# Mutating a minibinder against tetrathionate reductase subunit B

The target was bacterial tetrathionate reductase subunit B.

Target sequence: MDITRRRLLVLLPAAAVAWKYVLAGTPEASPNYKLTEHWWSMLIDIPKCIGCGSCVRACAEENDVPEGYFRTWIERYHVADWKIERPEVESPNGGKQGFPPNENAGGKNFFVPKLCNHCADSPCTQVCPVGATFVTPDGVVLVDKTYCLGCRYCVQACPYGCRFINPKTNTAEKCSLCYHRITKGLTTACCEVCPTGARQLADLKNPNDPIHEFLRTHSVQILKPHMATGAKVFYNGMDGSVR

Starting binder sequence: MREDELVEAILVAENEEEKREVMRELREEGLEVKEVGRNLEGQIALLVRGPLRDAKKVAKRNGMKKIFANNRVIPAE

Here is the predicted structure of the unmutated complex.
Amino acid sequence: MDITRRRLLVLLPAAAVAWKYVLAGTPEASPNYKLTEHWWSMLIDIPKCIGCGSCVRACAEENDVPEGYFRTWIERYHVADWKIERPEVESPNGGKQGFPPNENAGGKNFFVPKLCNHCADSPCTQVCPVGATFVTPDGVVLVDKTYCLGCRYCVQACPYGCRFINPKTNTAEKCSLCYHRITKGLTTACCEVCPTGARQLADLKNPNDPIHEFLRTHSVQILKPHMATGAKVFYNGMDGSVR
Amino acid sequence: MREDELVEAILVAENEEEKREVMRELREEGLEVKEVGRNLEGQIALLVRGPLRDAKKVAKRNGMKKIFANNRVIPAE
Repeated sequence: MDITRRRLLVLLPAAAVAWKYVLAGTPEASPNYKLTEHWWSMLIDIPKCIGCGSCVRACAEENDVPEGYFRTWIERYHVADWKIERPEVESPNGGKQGFPPNENAGGKNFFVPKLCNHCADSPCTQVCPVGATFVTPDGVVLVDKTYCLGCRYCVQACPYGCRFINPKTNTAEKCSLCYHRITKGLTTACCEVCPTGARQLADLKNPNDPIHEFLRTHSVQILKPHMATGAKVFYNGMDGSVR
Repeated sequence: MREDELVEAILVAENEEEKREVMRELREEGLEVKEVGRNLEGQIALLVRGPLRDAKKVAKRNGMKKIFANNRVIPAE
């Protein structure tokens, strides 16, 4: 008497079946989580970042990131005499232990947290030969490690340098926007521990999300806009020195 | 998280004067403290090591509402 169940599965539209696979692969998701109600993004307010490394440490613990590799990292920029063409940029150990006080006086010093931009038109998805890298209906770029070949095409295709090959699994790894957390109503580990609110998870489809007021009152930028990736990490206070 | 648990925590000072006062108070309580960052808005990150109870005591005394310890956010109260 299970023939009806088999026929129902055959009759389901391909898009509906694909969406079921996303949540079936995310057992932490709330039973009421609906993929169509969300479009995930992140806001980074550069002037508020203190370079403390809390986001890097929390991400590594939450996501079991291998030592020496980073899903998110912080870069310190030093721009002498407003010479935007030649910034000095450093990221010792991804900024995990913070940054020592800058001994060089003068110019401008600031921090740029970076992570996967979860691009709507992502180059990494386009080059994956087996579809192991994909974009969810709610706007998150994920890697299915069971299908990943370890070929490195996505590492080369990403203009942001946000992917690596995990040396233990030989599969591509990157920020997952803590999909296991956000699908049950939590923020990302990196945003949760940010002491100044410089990093904020945002849901562009949630009309009550604070991002909407922020975007009305601030002019935000994305990294490398000429690459036309549809980046969804928005930066406030980014000057022309940021790469 | 237990109050006597040893933590690695971030406290945020709003300016140089608060930094000096908070660092003095933390050291008086026997905690290790060092500056690990600053932002363009003038806030200063202090990395603190020691018992959670003592870090919370100093944070509360200085009007800090949250403490960021062992990769978690905790009310200072």

All structures and binding outcomes described here were computed, and none was measured.

1. The first variant changed the binder's asparagine 39 to phenylalanine and glutamine 43 to threonine. Asn39, on strand 2, had hydrogen-bonded to the backbone of target Lys48 and rested against target Lys48 and Ile50. Gln43, on strand 3, had grazed both, along with target Thr196. The pair was flagged as probably far looser in binding than the starting design, which remained the baseline. The variant could not be placed reliably on the target. Phenylalanine cannot supply an amide's hydrogen bond, a plausible cause, although the two mutations were not separated.

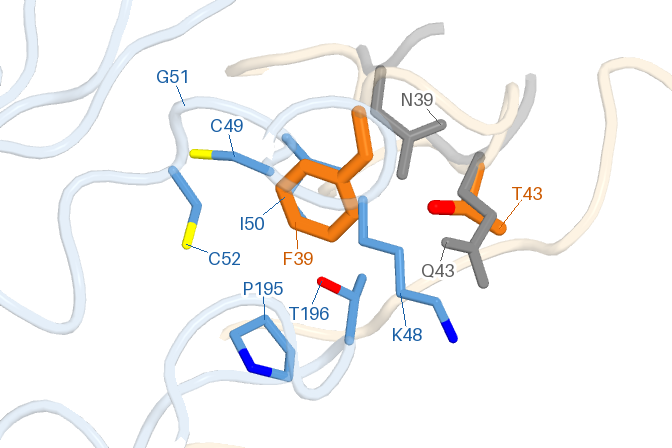
Asparagine 39 to phenylalanine and glutamine 43 to threonine, overlaid on the baseline pose, with old side chains gray, new ones orange and target residues, including Lys48 and Ile50, blue. Here and below, any dashes link polar atoms that lie close in one sampled model; the description keeps to bonds found in a majority of the models.

2. Next came alanine 45 to tyrosine, on binder strand 3, where the alanine's methyl group had sat against target Ile50. Per the model, this mutation probably lowered affinity sharply, and it was dropped. No dependable binding arrangement emerged. An alanine at an interface can mark either a gap to fill or a spot with no spare room, and this result suggested the latter.

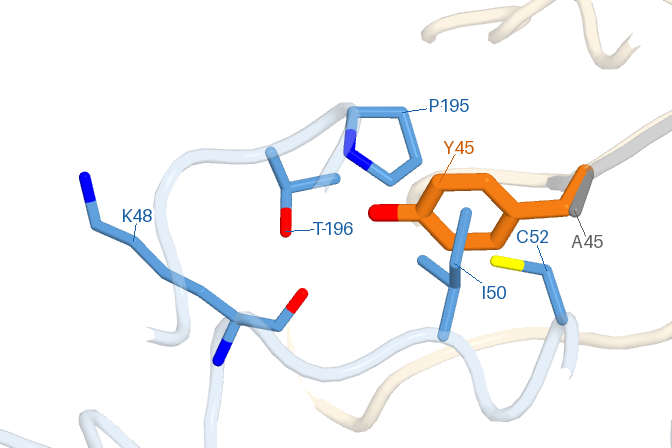
Alanine 45 to tyrosine, overlaid on the baseline pose near target Ile50, Cys52 and Pro195.

3. This variant combined glutamine 43 to histidine with alanine 45 to glutamate. Both binder residues had met target Ile50, Gln43 only lightly. With the pair introduced, the predicted verdict for binding was severe impairment, so the baseline stood. The binder's position became uncertain. Burying a carboxylate against a hydrophobic side chain is usually costly, though the histidine may also have contributed.

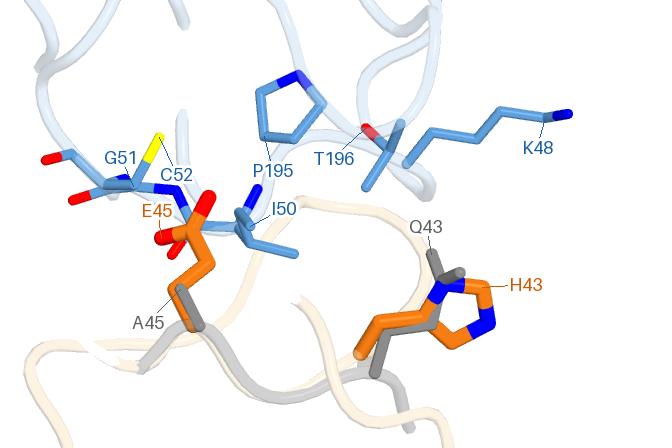
Glutamine 43 to histidine and alanine 45 to glutamate, overlaid on the baseline pose near target Lys48, Ile50 and Thr196.

4. The mutation asparagine 70 to aspartate altered a binder loop residue that had just reached target Glu61. Following it, the complex was predicted to be less stable, and asparagine was retained. There was no trustworthy pose to inspect, but placing a negative charge near a target glutamate may have caused repulsion.

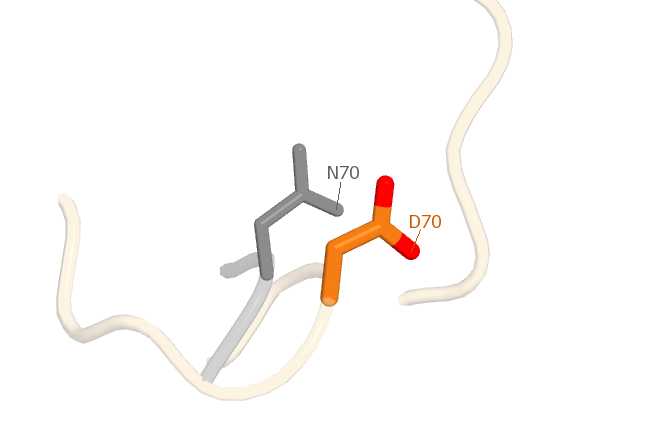
Asparagine 70 to aspartate, with no target residue near enough to draw.

5. Isoleucine 10 to phenylalanine was paired with asparagine 71 to glutamate. Binder Ile10, on strand 1, had touched target Cys52, while binder Asn71, in a loop, had lain against target Arg57, Ala58 and Glu61 and hydrogen-bonded to the last. The prediction flagged this variant as probably much looser than the baseline, and it was discarded. Its placement was unresolved. Crowding by the ring or repulsion between glutamates could each have been responsible.

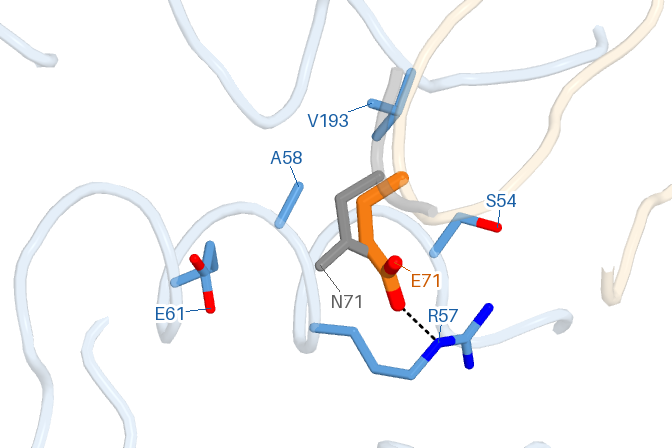
Asparagine 71 to glutamate beside target Arg57, Ala58 and Glu61.

6. Leucine 47 to methionine affected a position on binder strand 3 that had made no lasting contact with the target. Per the model, it probably boosted affinity greatly, and this variant became the baseline. Met47 only brushed target Cys52, Arg57 and Gln97, but binder Glu8 gained a salt bridge to target Arg57, and binder Val12 now met target Ile50. The flexible, unbranched methionine may have let the surrounding strands settle more closely, so that much of the benefit arose through other residues.

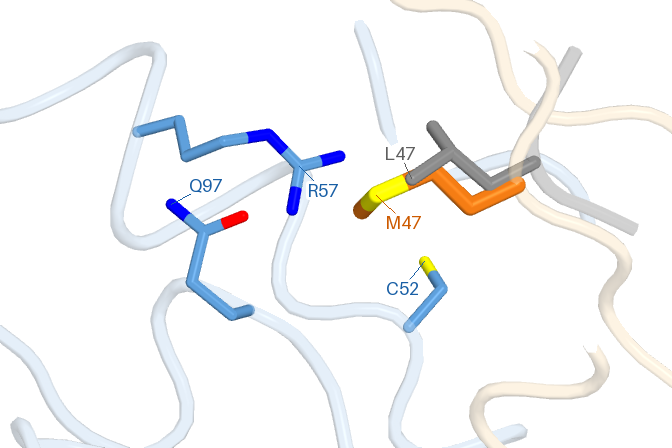
Leucine 47 to methionine with target Cys52, Arg57 and Gln97.

7. Asparagine 39 to tryptophan came together with alanine 45 to tryptophan. Binder Asn39 had still held the backbone of target Lys48, and binder Ala45 had by now touched both target Ile50 and Cys52. Once these mutations were introduced, the computed verdict was heavily impaired binding, and neither was kept. No convincing complex was found, probably because large indole rings could not fit where compact side chains had been.

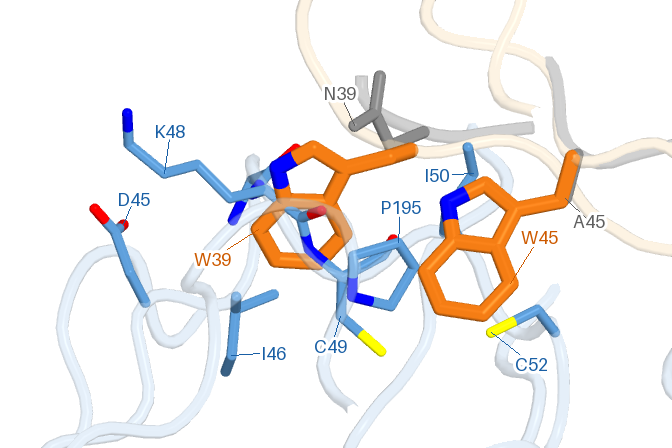
Asparagine 39 to tryptophan and alanine 45 to tryptophan, overlaid on the baseline pose near target Lys48, Ile50 and Cys52.

8. On binder helix 2, lysine 56 to valine replaced a residue with no persistent target contact. Following this mutation, the modelled complex was less stable, so lysine stayed. Val56 did not engage the target either, while binder Val73 lost its contact with target Glu192. Valine suits helices less well than lysine, so an indirect structural effect was possible, but the contacts did not establish a cause.

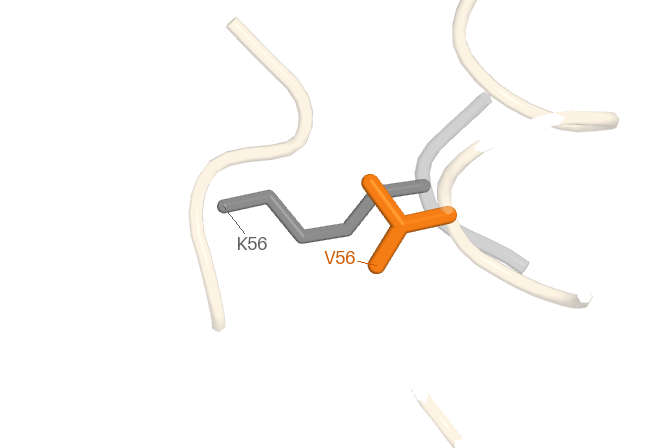
Lysine 56 to valine, with no target residue within drawing range.

9. Leucine 40 to glutamine changed a binder loop residue that had made a backbone-to-backbone hydrogen bond with target Pro47 and leaned on target Pro47, Lys108 and Phe110. The model flagged it as probably looser than the baseline, and the variant was set aside. Gln40 kept the hydrogen bond and the contacts with target Pro47 and Phe110, but no longer reached target Lys108. That lost packing may have accounted for the decline.

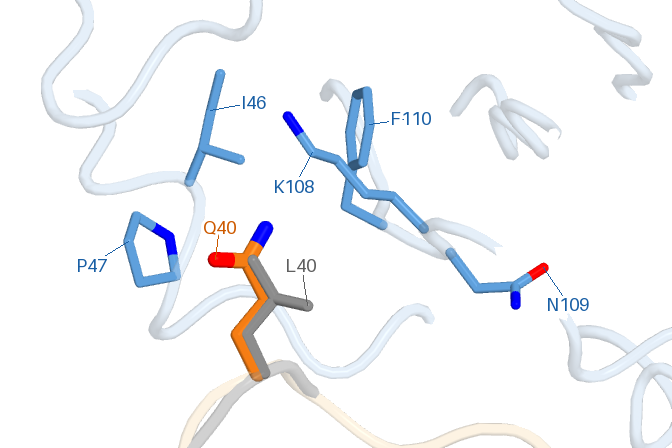
Leucine 40 to glutamine among target Pro47, Lys108 and Phe110.

10. Asparagine 71 to serine shortened the binder side chain that had spanned Arg57, Ala58 and Glu61 on a target helix. Per the model, affinity probably fell steeply, and the baseline was unchanged. Ser71 still hydrogen-bonded to target Glu61 but packed only against target Ala58, and the salt bridge from binder Glu8 to target Arg57 disappeared. Keeping the hydrogen bond was apparently not enough. The longer asparagine may also have held the arginine in position for its partner.

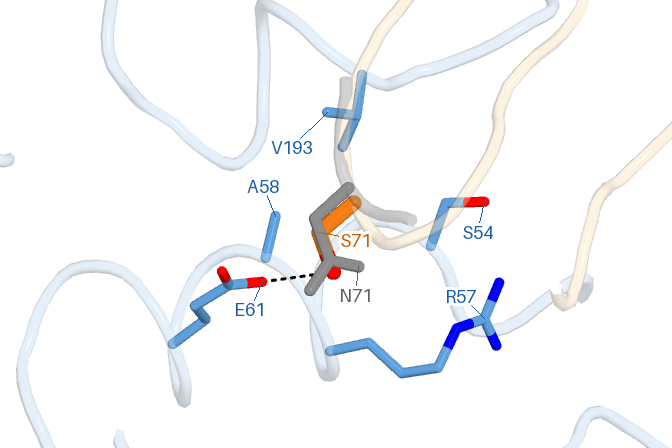
Asparagine 71 to serine facing target Arg57, Ala58 and Glu61.

11. This variant carried glutamate 41 to aspartate, in a binder loop, and valine 73 to proline, on binder strand 5. The glutamate had touched target Pro47, and the valine target Glu192. With both introduced, the predicted verdict for binding was improvement, and both entered the baseline. Asp41 merely skimmed target Pro47 and Lys48, while Pro73 kept the contact with target Glu192. These contacts did not explain the gain. Proline restricts backbone motion and might have steadied its segment, but this variant alone could not assign credit.

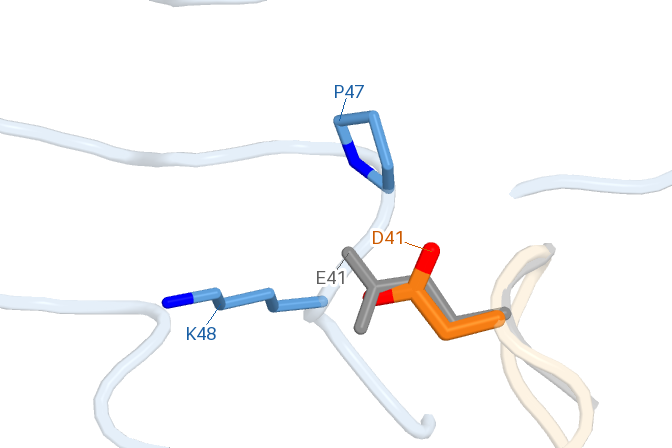
Glutamate 41 to aspartate next to target Pro47 and Lys48.

12. Leucine 6 to glutamate was combined with leucine 40 to glutamine. Binder Leu6, on strand 1, had had no regular target contact. Binder Leu40 had retained its backbone bond to target Pro47 and its packing with target Pro47 and Phe110. Following the two mutations, the complex was predicted to be more stable, and both were carried forward. Glu6 made no firm contact, and Gln40 reproduced the leucine's interactions. Unlike in variant 9, there was no packing with target Lys108 to lose, which may have made glutamine tolerable. The source of the gain remained unclear.

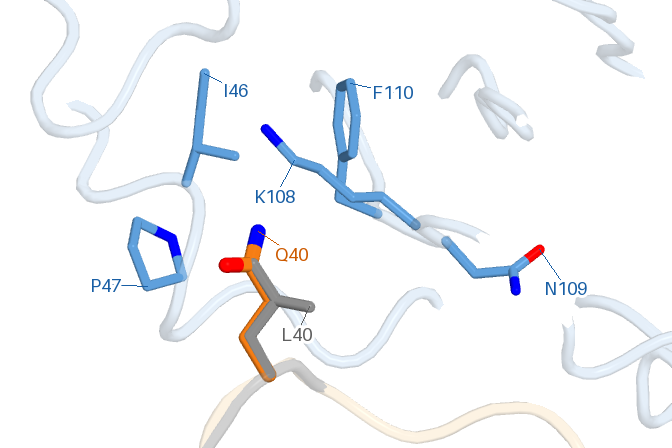
Leucine 40 to glutamine with target Pro47, Asn109 and Phe110.

13. Glutamine 43 to valine replaced a binder residue that had lightly touched target Ile50 and Thr196. It was flagged in the prediction as probably looser than the baseline and was not adopted. Val43 packed against target Ile50, but its neighbours shifted. Binder Asn39 let go of target Lys48 and hydrogen-bonded to the backbone of target Pro47 instead, while binder Gln40 lost its own backbone bond to that proline and touched target Asn109. The added hydrophobic contact seemingly did not repay the disturbed hydrogen bonds.

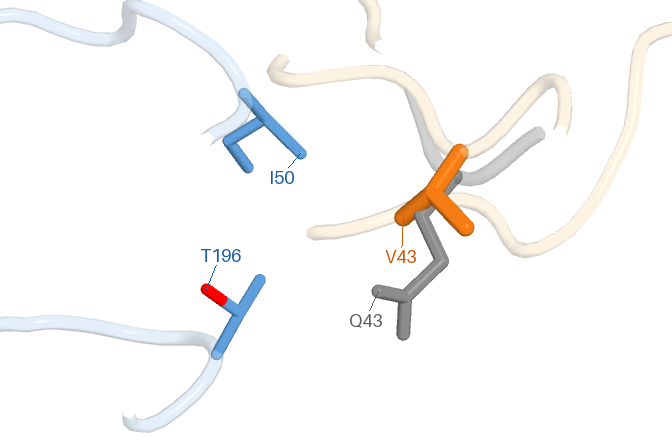
Glutamine 43 to valine near target Ile50 and Thr196.

14. Alanine 45 to leucine again enlarged the binder residue that had rested on target Ile50. Per the model, this probably reduced affinity by a wide margin, and alanine stayed. The binder had no well-defined placement. Leucine is chemically a good partner for isoleucine, so this result, like that for tyrosine, pointed to size as the problem.

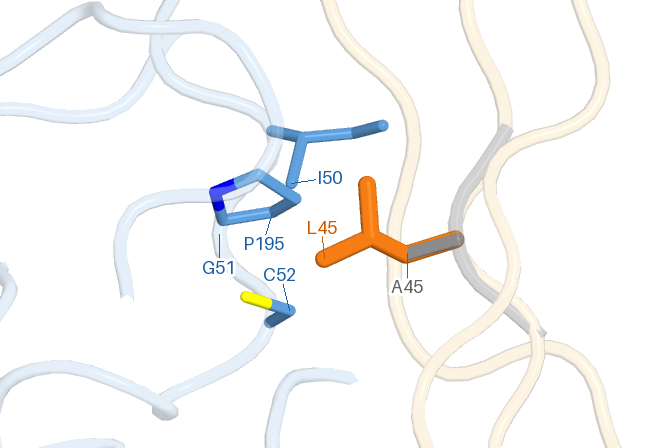
Alanine 45 to leucine, overlaid on the baseline pose near target Ile50, Gly51 and Cys52.

15. Valine 12 to alanine was tested with glutamine 43 to methionine. Binder Val12, on strand 1, had contacted target Ile50 and Pro195, and binder Gln43 had grazed target Ile50 and Thr196. When both were introduced, the computed verdict was a major impairment of binding, and the baseline held. No reliable pose resulted. Trimming the valine may have left a hydrophobic gap, although replacing Gln43 had already carried a cost by itself.

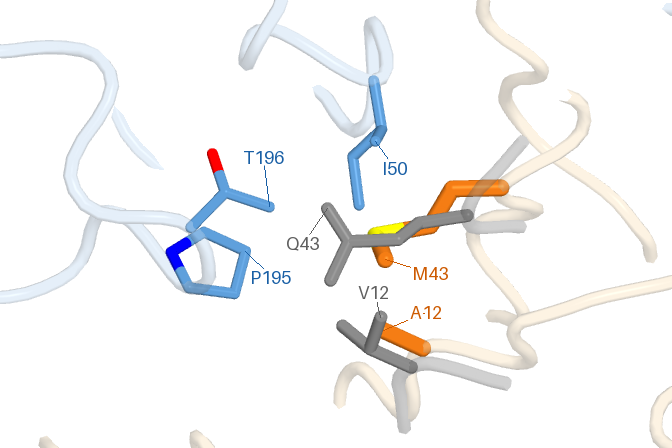
Valine 12 to alanine and glutamine 43 to methionine around target Ile50, Pro195 and Thr196.

16. Two neighbours on binder strand 3 changed together, isoleucine 44 to methionine and alanine 45 to threonine. Ile44 had only just reached target Ile50, whereas Ala45 had sat against it. Following these mutations, the modelled complex was far less stable, and both were rejected. The new contacts could not be determined. Even threonine may have been too bulky for position 45, though the methionine's share was unknown.

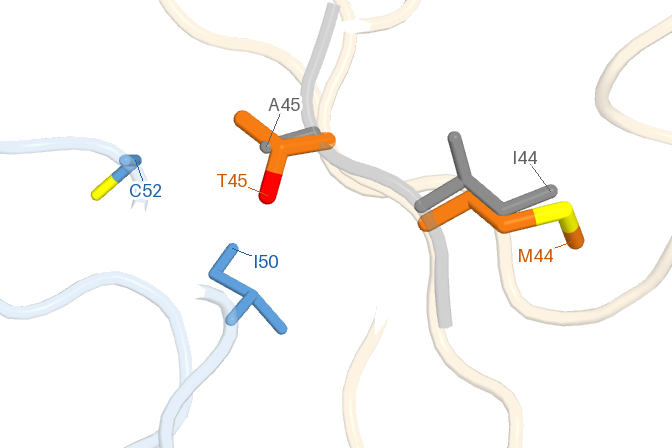
Isoleucine 44 to methionine and alanine 45 to threonine beside target Ile50 and Cys52.

17. Aspartate 41 to glutamate restored the binder's original residue where aspartate had skimmed target Pro47 and Lys48. Its predicted binding was flagged as probably indistinguishable from that of the baseline, which kept Asp41. The longer Glu41 rested against target Lys48 without evident benefit. This suggested that Pro73 had supplied the gain in variant 11, although the background had changed since then.

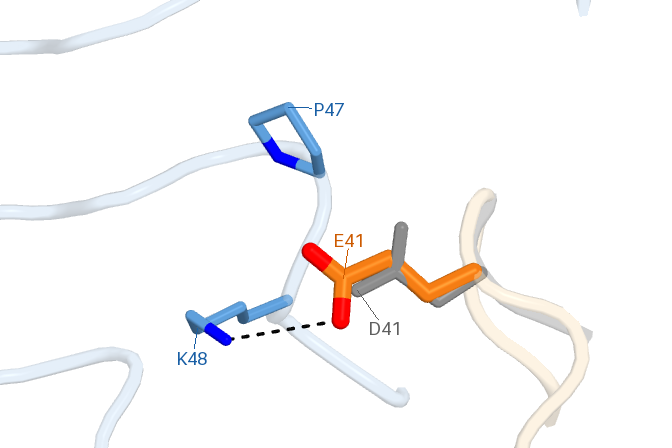
Aspartate 41 to glutamate alongside target Pro47 and Lys48.

The best design overall was variant 12, which had a confidently modelled interface and was predicted to bind far better than the start. It carried leucine 6 to glutamate, leucine 40 to glutamine, glutamate 41 to aspartate, leucine 47 to methionine and valine 73 to proline.

Final binder sequence: MREDEEVEAILVAENEEEKREVMRELREEGLEVKEVGRNQDGQIALMVRGPLRDAKKVAKRNGMKKIFANNRPIPAE

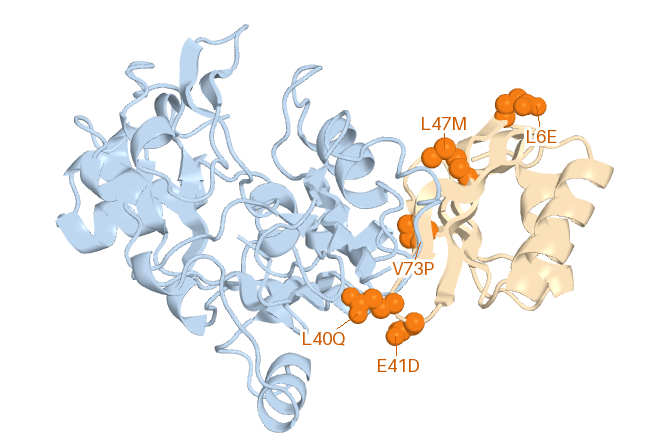
The whole final complex, with the target pale blue, the binder pale orange and side chains that differ from the start as orange spheres.

The predictions favored a binder that fitted closely around the target loop bearing Ile50 and Cys52 and the nearby Val193 and Pro195. Hydrophobic binder residues Ile10, Val12, Val36, Ala45 and Phe68 covered this patch, while the backbones of binder Val36, Arg38 and Gln40 hydrogen-bonded to those of target Phe99, Ile50 and Pro47, respectively. The preferred binder side chains were a tiny alanine at 45, a flexible methionine at 47, glutamine at 43 and probably proline at 73, with either acidic residue at 41. Binder Asn39 offered an amide to the backbone of target Lys48, and binder Asn71 combined packing on the target helix with a hydrogen bond to its Glu61, beside the salt bridge from binder Glu8 to target Arg57.

The predictions disfavored every variant that enlarged binder position 45, as well as serine at 71, aspartate at 70 and valine at 43 or 56. Aromatic rings at 10 or 39, alanine at 12 and glutamate at 71 also looked worth avoiding, though each was tested only alongside another mutation.